# Fitting a minibinder to the helices of FlgN

The site on the FlgN protein from Bacillota poses a problem of mixed chemistry. Its helices display leucines, isoleucines and valines side by side with acidic, basic and amide groups. A binder has to cover the greasy surface without burying a polar group that has no partner.

Target sequence: MPRRQWLWGYNEAGRGFVNLLNRIYDLKKKKIKLMEQIYKTTVEQSKIRLPDKVDDLLAIIDRKQEQINSIDEINAELFPLEKEIANCPERTGGEESEKLFAEILAEIRILGERAQLLAEKIRKLEEQNRKMVSDEYHNLKSKIKLINQRKGSYKAYRGGIAQANGYFIDNKK

Starting binder, a 75-residue minibinder: MKKSKEEMIEILKEAREKLKTMSRKELVEIIKFIREILKDSNDSETLEIRLSFLYVLQKFLTHELNKSISGEDSQ

Backbone model:
Amino acid sequence: MPRRQWLWGYNEAGRGFVNLLNRIYDLKKKKIKLMEQIYKTTVEQSKIRLPDKVDDLLAIIDRKQEQINSIDEINAELFPLEKEIANCPERTGGEESEKLFAEILAEIRILGERAQLLAEKIRKLEEQNRKMVSDEYHNLKSKIKLINQRKGSYKAYRGGIAQANGYFIDNKK
Amino acid sequence: MKKSKEEMIEILKEAREKLKTMSRKELVEIIKFIREILKDSNDSETLEIRLSFLYVLQKFLTHELNKSISGEDSQ
């Protein structure tokens, strides 16, 4: 066997491509596990009663932000790897390698489908939680606005009396 | 903390006016700072302030979470 064939060997190209696919598979599995944790945290959030538990909810949001940051790190690593797969000439490393690649790619697609279903569950519950916070925020703002309108009317009435009573040079400060 | 509670409330009100123009990184850092400052406050004014920032935090979180779990990379 000429050494030129060995240097171009499909075994080297096939190994590199399998390593790339295995890395993508591992990262997608890690992402799904983080998404499961975010779902559990989102369920915890749905049980927090406002407004009296606002500090507990702030702590949960901080935890979810760290979980999101971890997912973003995984996504940032996945993007160049998936781009490399799309352009990789080593995909043509022989018939046996093509069968192995097809099997790994099928497993990656299954993980992608699981992630999509889990993402929909998270999205629905997250929207419910967002709405609960929004409703309580607007309720509290409406109550405060009403209180301030009553104070403003009383203050304006007293201010008008003070002006009508004569010289107000600098007795106020 | 060195600043009075009233001074911190005024700083937070100014930050609330700037929320629309903040970058993601700035918003996260300011929100963390606000949460630490108002931790354990119990009166109604600080409750309103905390709920106001909770509302903004929740909207920010929802947007970032949906983006991250959709599989789209950030630009």
């Amino acid at each position: 066997m000429p050494r030129r064939q060995w240097l171009w060997g499909y075994n080297e190209a096939g190994r590199g491509f399998v390593n790339l696919l295995n890395r993508i598979y591992d990262l997608k599995k890690k992402k799904i596990k983080l998404m499961e944790q975010i779902y559990k945290t989102t369920v915890e959030q749905s049980k927090i009663r406002l407004p009296d538990k606002v500090d507990d909810l702030l702590a949960i949001i901080d935890r979810k932000q760290e979980q999101i940051n971890s997912i973003d790190e995984i996504n940032a690593e996945l993007f160049p790897l998936e781009k490399e797969i799309a352009n990789c000439p080593e995909r043509t490393g022989g018939e046996e390698s093509e069968k192995l690649f097809a099997e790994i790619l099928a497993e990656i697609r299954i993980l992608g489908e699981r992630a999509q279903l889990l993402a929909e569950k998270i999205r629905k519950l997250e929207e419910q939680n967002r709405k609960m916070v929004s409703d309580e925020y607007h309720n509290l703002k409406s109550k405060i606005k009403l209180i301030n309108q009553r104070k403003g009317s009383y203050k304006a009435y007293r201010g008008g009396i003070a002006q009508a009573n004569g010289y107000f040079i600098d007795n106020k400060k | 903390m060195k600043k009075s509670k009233e001074e911190m409330i005024e700083i937070l009100k100014e930050a609330r006016e700037k929320l629309k123009t903040m970058s993601r990184k700035e918003l996260v850092e300011i929100i963390k700072f606000i949460r630490e400052i108002l931790k354990d406050s119990n009166d109604s004014e600080t409750l309103e302030i905390r709920l106001s920032f909770l509302y903004v935090l929740q909207k920010f979180l929802t947007h970032e979470l949906n983006k991250s779990i959709s599989g789209e990379d950030s630009q």

All structures and binding effects here come from computation, not from measurement. The starting binder meets FlgN mainly through its third helix, with some help from its second. Each round makes one or two replacements in the best design so far.

## The central stretch and tail of the third helix

Round 1 tries L54R, which is predicted to render the binder far less potent at binding the target. The binder's Leu54 rests on the target's Val54, Leu57 and Leu58. With arginine there, the complex cannot be modelled reliably, so the new contacts are unknown. A plausible cause is the cost of stripping water from a charge to put it in a hydrocarbon patch. Leu54 stays.

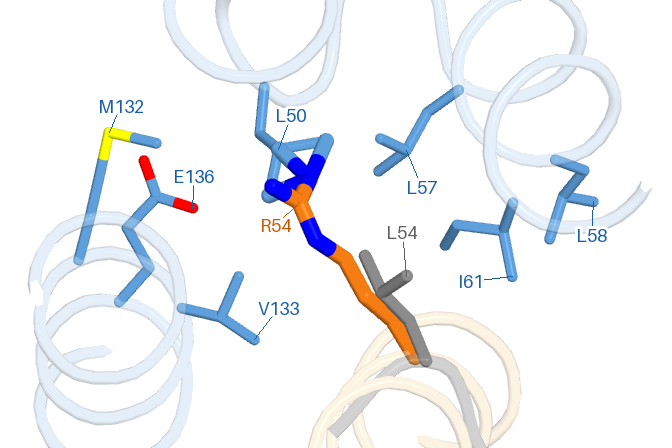
L54R near the target's Leu50, Leu57, Leu58 and Ile61, with the old side chain in gray, the new one in orange and target residues in blue. The close-ups each come from a single predicted structure, whose polar contacts are dashed; the text goes by what most predictions agree on, which may be fewer bonds.

Round 2 pairs S52F with D73L, and the result is expected to bind about as well as the best design so far. The binder's Ser52 lies against the target's Tyr137, and its Asp73 against Phe79. The variant docks differently, with Phe52 meeting the target's Phe168 and Leu73 only grazing Ala119 and Arg123. The added hydrophobic surface brings no predicted gain, and neither replacement is kept.

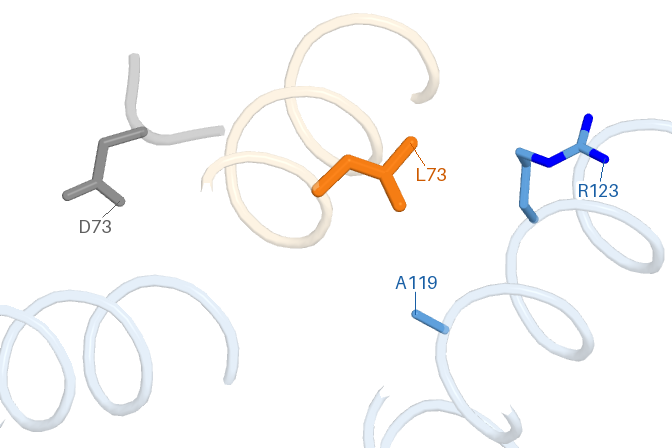
D73L beside the target's Ala119 and Arg123, with the old binder laid onto the new pose.

Under L47E and L54M, in round 3, the interface is expected to become neither stronger nor weaker. The binder's Leu47 touches Pro51 in a target loop, whereas glutamate only skims Pro51, Val54 and Leu140. Met54 keeps the target's Leu57 and Leu58 but lets go of Val54. Being nonpolar and flexible, methionine is a plausible stand-in for leucine. The pair is set aside.

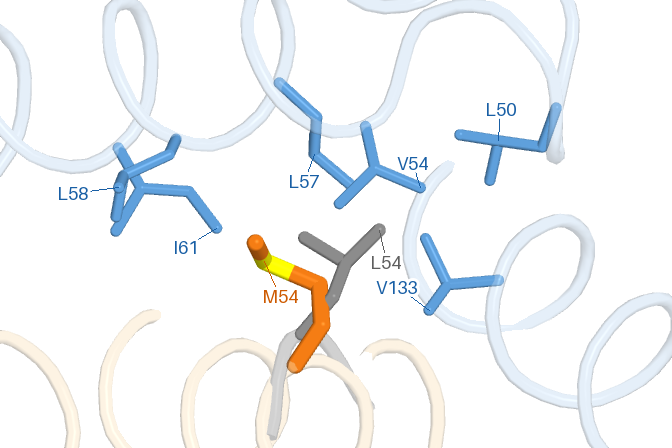
L54M among the target's Leu50, Val54, Leu57, Leu58 and Ile61.

Round 4 brings us to G71Y, which leaves predicted binding about the same. Gly71, in the binder's tail, hardly reaches the target's Lys31. Tyrosine leans on the target's Asn75 and hydrogen-bonds to Glu82, while the binder's Arg35 picks up Ala59. A hydrogen bond at an exposed edge may be worth little, since water offers much the same. Gly71 remains.

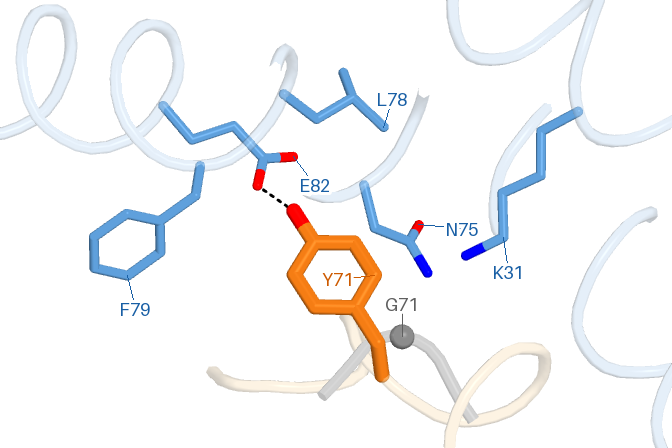
G71Y with the target's Lys31, Asn75, Phe79 and Glu82.

## Around the target's Ile61 and Glu126

Round 5 combines R24A and Q58D, which are predicted to render the binder far less potent. In the binder's second helix, Arg24 only brushes the target's Gln65 and Asn69, and alanine still brushes Gln65. The binder's Gln58 hydrogen-bonds to the target's Gln45 and Glu126 and lies along Arg130. Aspartate loses these contacts and puts a negative charge near Glu126, and the binder's Leu54, Leu61 and Leu65 each lose some packing. Repulsion is the likeliest cause, though the replacements are not tested separately. Both are dropped.

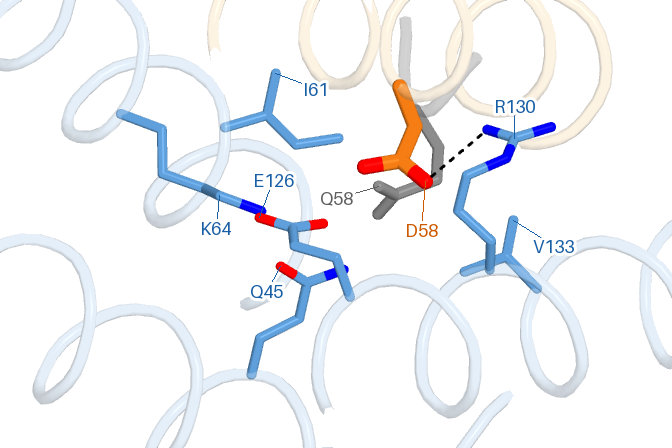
Q58D near the target's Gln45, Glu126 and Arg130.

Relative to the best design so far, the round 6 variant, with E48M and L61F, is predicted to bind much worse. The binder's Glu48 lies on the target's Leu140 and Ile144, and methionine adds Tyr137. The binder's Leu61 nestles among the target's Ile61, Lys64, Gln65 and Ile68. Phenylalanine keeps Lys64 and Ile68 but trades the others for Glu126. A rigid ring may fit poorly here, although the paired change leaves the blame uncertain. Neither is kept.

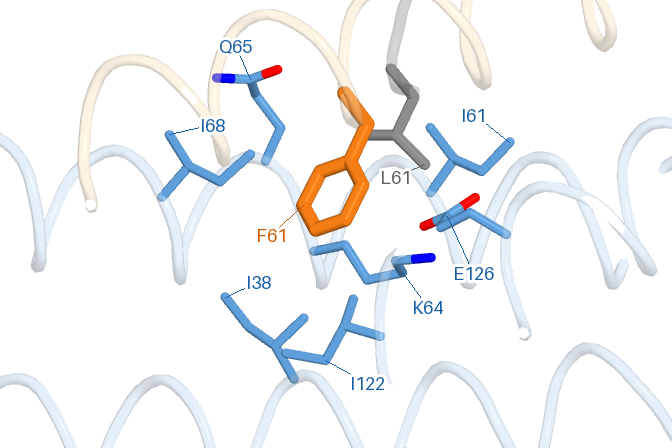
L61F among the target's Ile61, Lys64, Gln65, Ile68 and Glu126.

Under L54Y, in round 7, the modelled interface is about as strong as before. Tyrosine retains leucine's contacts with the target's Val54, Leu57 and Leu58 and extends to Ile61, while the binder's Leu61 loses the target's Gln65. Taken with the methionine and arginine variants, this suggests that position 54 accepts varied shapes as long as they are largely hydrophobic. Leucine stays.

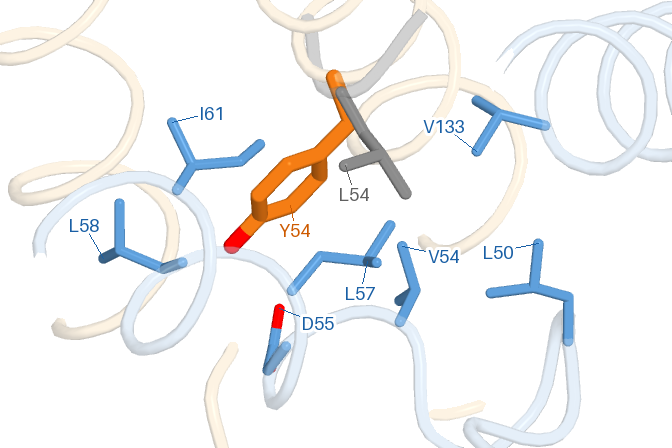
L54Y against the target's Val54, Leu57, Leu58 and Ile61.

Round 8 turns to Q58Y, which makes no real difference to predicted binding. Like glutamine, tyrosine hydrogen-bonds to the target's Gln45 and Glu126 and lies along Arg130, and its ring also presses on Gln45 and Ile61. The binder's Tyr55 gains a hydrogen bond to the target's Ser134, but its Leu54, Thr62 and Leu65 give up some packing. Gains and losses may cancel, with either neutral donor suiting this spot. Gln58 remains.

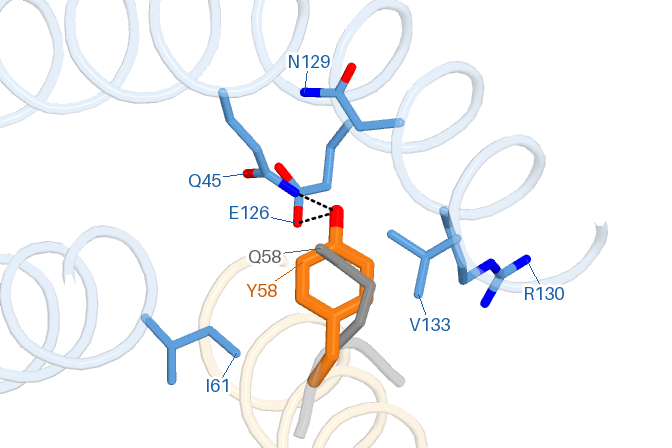
Q58Y with the target's Gln45, Ile61, Glu126 and Arg130.

Round 9 joins R50L and L61V, which are predicted to render the binder more potent. The binder's Arg50 rests on the target's Val54 and forms a salt bridge with Asp55; leucine gives up the bridge and only skims Pro51 and Val54. The binder's Val61 is in light contact with the target's Ile61 and Ile68, where leucine was snug.

The binder also shifts. Its Lys32 meets the target's Leu58, its Tyr55 moves from Tyr137 toward Arg130, and its Leu54 leaves Val54 and Leu58. The local contacts do not explain the gain. Shorter side chains may let the helix settle differently, but neither replacement can be credited alone. Both are carried forward.

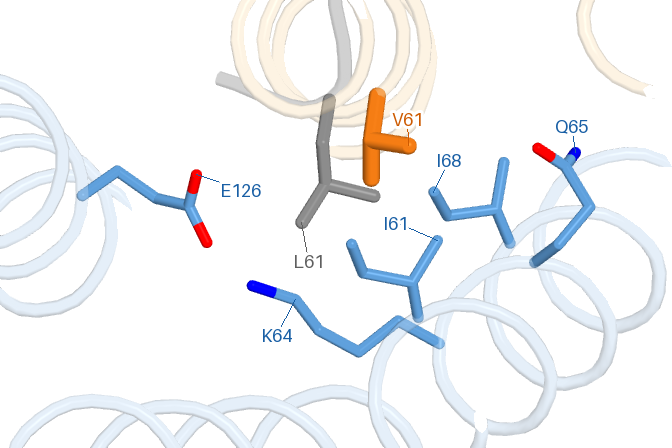
L61V near the target's Ile61, Lys64, Gln65 and Ile68.

## The two ends of the third helix

Relative to the best design so far, the round 10 variant, with L47F, is predicted to bind better. The binder's Leu47 now touches the target's Pro51 and Leu140. Phenylalanine keeps both and reaches the target's Leu50 and Glu136, while the binder's Leu51 gains Val133 and its Gln58 regains Arg130. The broad ring appears to fill the space between the target's loop and the adjacent helix more fully than leucine does. Phe47 joins the best design so far.

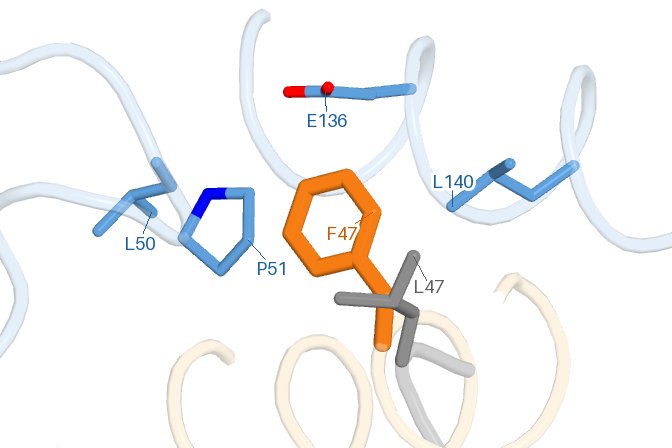
L47F between the target's Leu50, Pro51, Glu136 and Leu140.

Under E48L and L65Q, in round 11, the interface is expected to become much weaker. Beforehand, the binder's Glu48 lies against the target's Tyr137, Lys141 and Ile144, and its Leu65 sits among Ile38, Ile68, Ile122 and Glu126. No trustworthy arrangement emerges for the variant, so contacts cannot show which replacement is responsible. The pair is dropped.

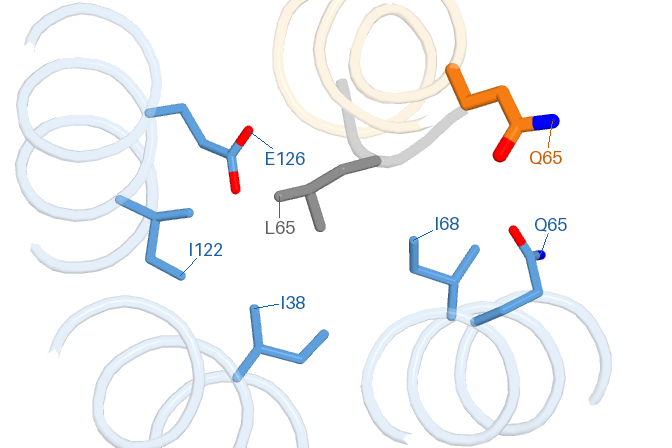
L65Q near the target's Ile38, Ile68, Ile122 and Glu126, with the variant laid onto the earlier design's pose.

Round 12 takes L65Q on its own, and it hurts predicted binding badly. Glutamine still touches the target's Ile38 and Ile68 and even hydrogen-bonds to Glu126, but it loses Ile122. Farther away, the binder's Glu48 gains a hydrogen bond to Tyr137, while its Leu51 and Leu54 lose the target's Val133 and Leu50, respectively. The new bonds apparently cannot repay the cost of putting an amide among isoleucines. This replacement could account for the previous round by itself, and Leu65 stays.

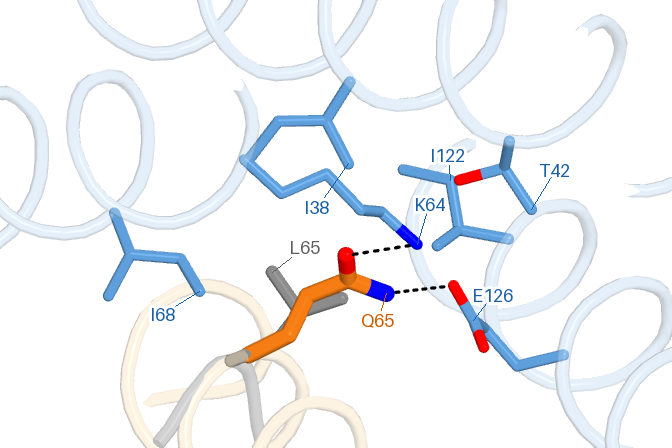
L65Q among the target's Ile38, Ile68, Ile122 and Glu126.

Round 13 pairs R24Y with S44L, which are predicted to render the binder neither more nor less potent. The binder's Arg24 now hydrogen-bonds to the target's Gln65. Tyrosine bonds to Asp62 instead and lies on Ile61 and Gln65. At the start of the third helix, Leu44 touches the target's Ile144 just as serine does, and the binder's Leu50 settles onto Val54. This looks like an exchange of comparable contacts, and it is not kept.

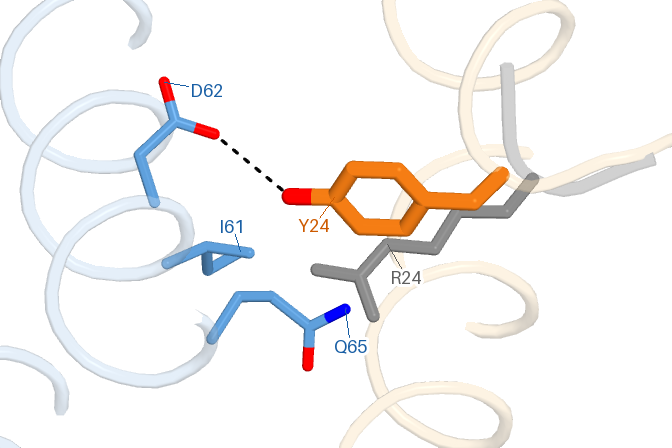
R24Y beside the target's Ile61, Asp62 and Gln65.

Relative to the best design so far, E48L alone, in round 14, is expected to bind about the same. Leucine keeps glutamate's contacts with the target's Tyr137, Lys141 and Ile144 and adds Leu140. Either side chain can offer carbon atoms to this surface, so the charge seems dispensable. The result also points to L65Q as the problem in round 11. Glu48 remains.

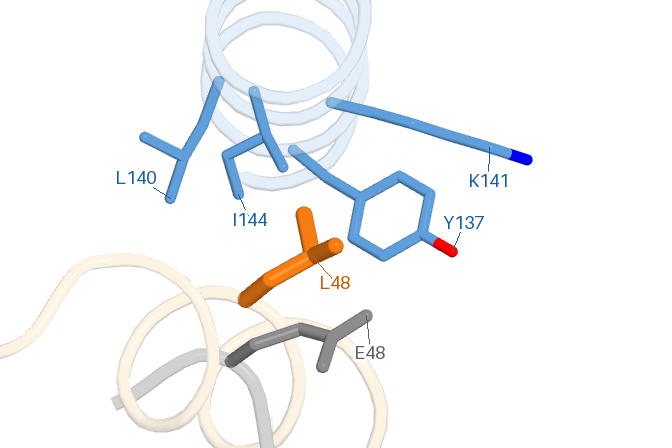
E48L against the target's Tyr137, Leu140, Lys141 and Ile144.

Under F47L and S68Y, in round 15, the modelled interface becomes much weaker. Back at position 47, leucine only grazes the target's Pro51 and Leu140. The binder's Ser68 touches the target's Ile71 and hydrogen-bonds to Asp72, with a backbone-mediated bond to Asn75. Tyrosine lies on Ile68, Ile71 and Asp72 but makes neither bond. The binder's Val61 gains the target's Lys64, while its Arg35 and Leu51 lose packing. Undoing L47F presumably costs something and the lost bonds may add to it, but their shares are unknown. Both replacements are dropped.

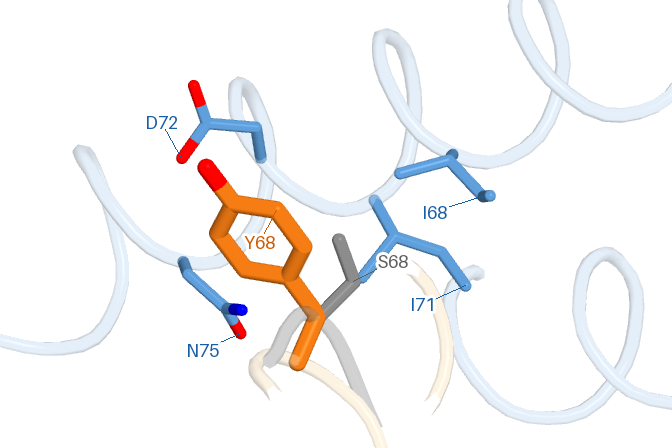
S68Y near the target's Ile68, Ile71, Asp72 and Asn75.

## Facing the target's helix from Val54 to Ile61

Round 16 concerns L57P, which sharply reduces predicted binding. The binder's Leu57 rests on the target's Ile61, while proline makes no lasting contact. The binder's Arg24 and Leu51 also lose packing, and its Thr62 loses a hydrogen bond to the target's Arg130. Proline lacks the backbone NH that a helix needs, so these scattered losses suggest a distortion of the main binding helix. Leu57 stays.

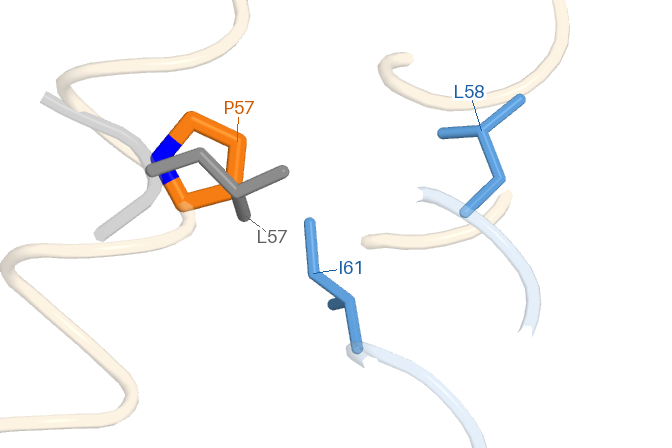
L57P beside the target's Leu58 and Ile61.

Round 17 tries R35Y, which is predicted to leave the binder about as potent as before. Arg35, in the binder's second helix, lies on the target's Val54 and forms a salt bridge with Asp55. Tyrosine touches both and Asp52 too, exchanging the bridge for a hydrogen bond to the Asp52 backbone. The binder's Thr62 loses its bond to Arg130. The salt bridge seems replaceable, but the exchange offers no gain and Arg35 remains.

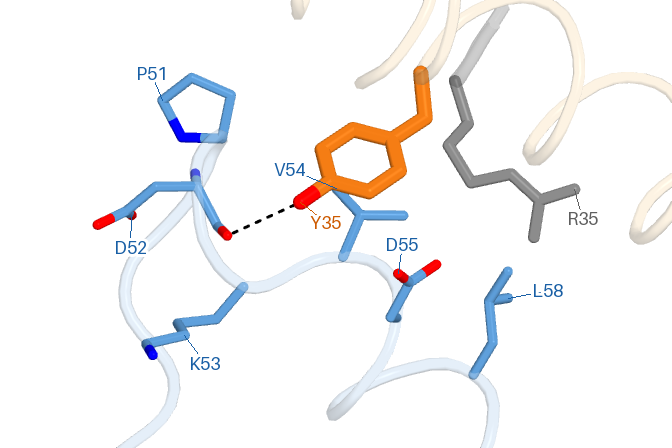
R35Y with the target's Asp52, Val54 and Asp55.

## What FlgN asks of a binder

The best design overall comes from round 10 and carries L47F, R50L and L61V. It is predicted to bind far better than the starting design, and its interface is modelled with confidence.

Final sequence: MKKSKEEMIEILKEAREKLKTMSRKELVEIIKFIREILKDSNDSETFEILLSFLYVLQKFVTHELNKSISGEDSQ

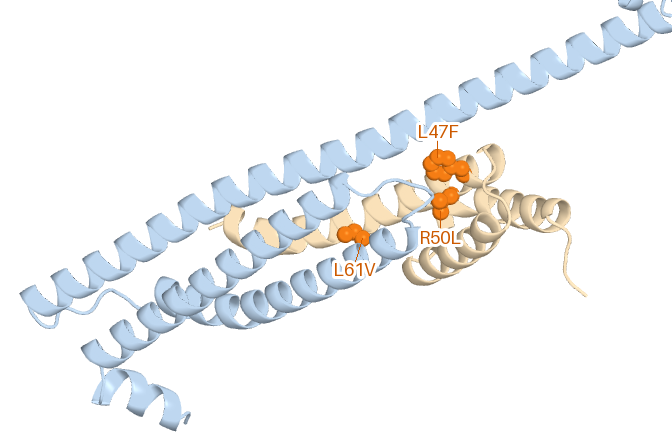
The whole final complex, with the target in pale blue, the binder in pale orange and side chains that differ from the start as orange spheres.

The predictions favor an unbroken third helix with hydrophobic side chains at key points. The binder's Phe47 spans the target's Leu50, Pro51, Glu136 and Leu140, and its Leu65 fits among Ile38, Ile68 and Ile122. Position 54 suits a largely nonpolar residue, and Leu57 covers the target's Ile61. The binder's Leu51, Tyr55 and Ile69 extend this face, though they are never varied. Leucine at 50 and the smaller valine at 61 are favored as a pair.

Near the target's polar groups, the predictions support a neutral hydrogen-bond donor at binder position 58. The best design also keeps Thr62 bonded to the target's Glu126 and Arg130, and Ser68 bonded to Asp72. Extra bulk at binder positions 24, 35, 44, 52, 71 and 73, or a leucine at 48, brings no predicted gain in the variants tried.

The clearest things to avoid are arginine at 54, proline at 57 and a polar amide at 65. Aspartate at 58, phenylalanine at 61 and tyrosine at 68 are also suspect, though each appears only alongside another replacement.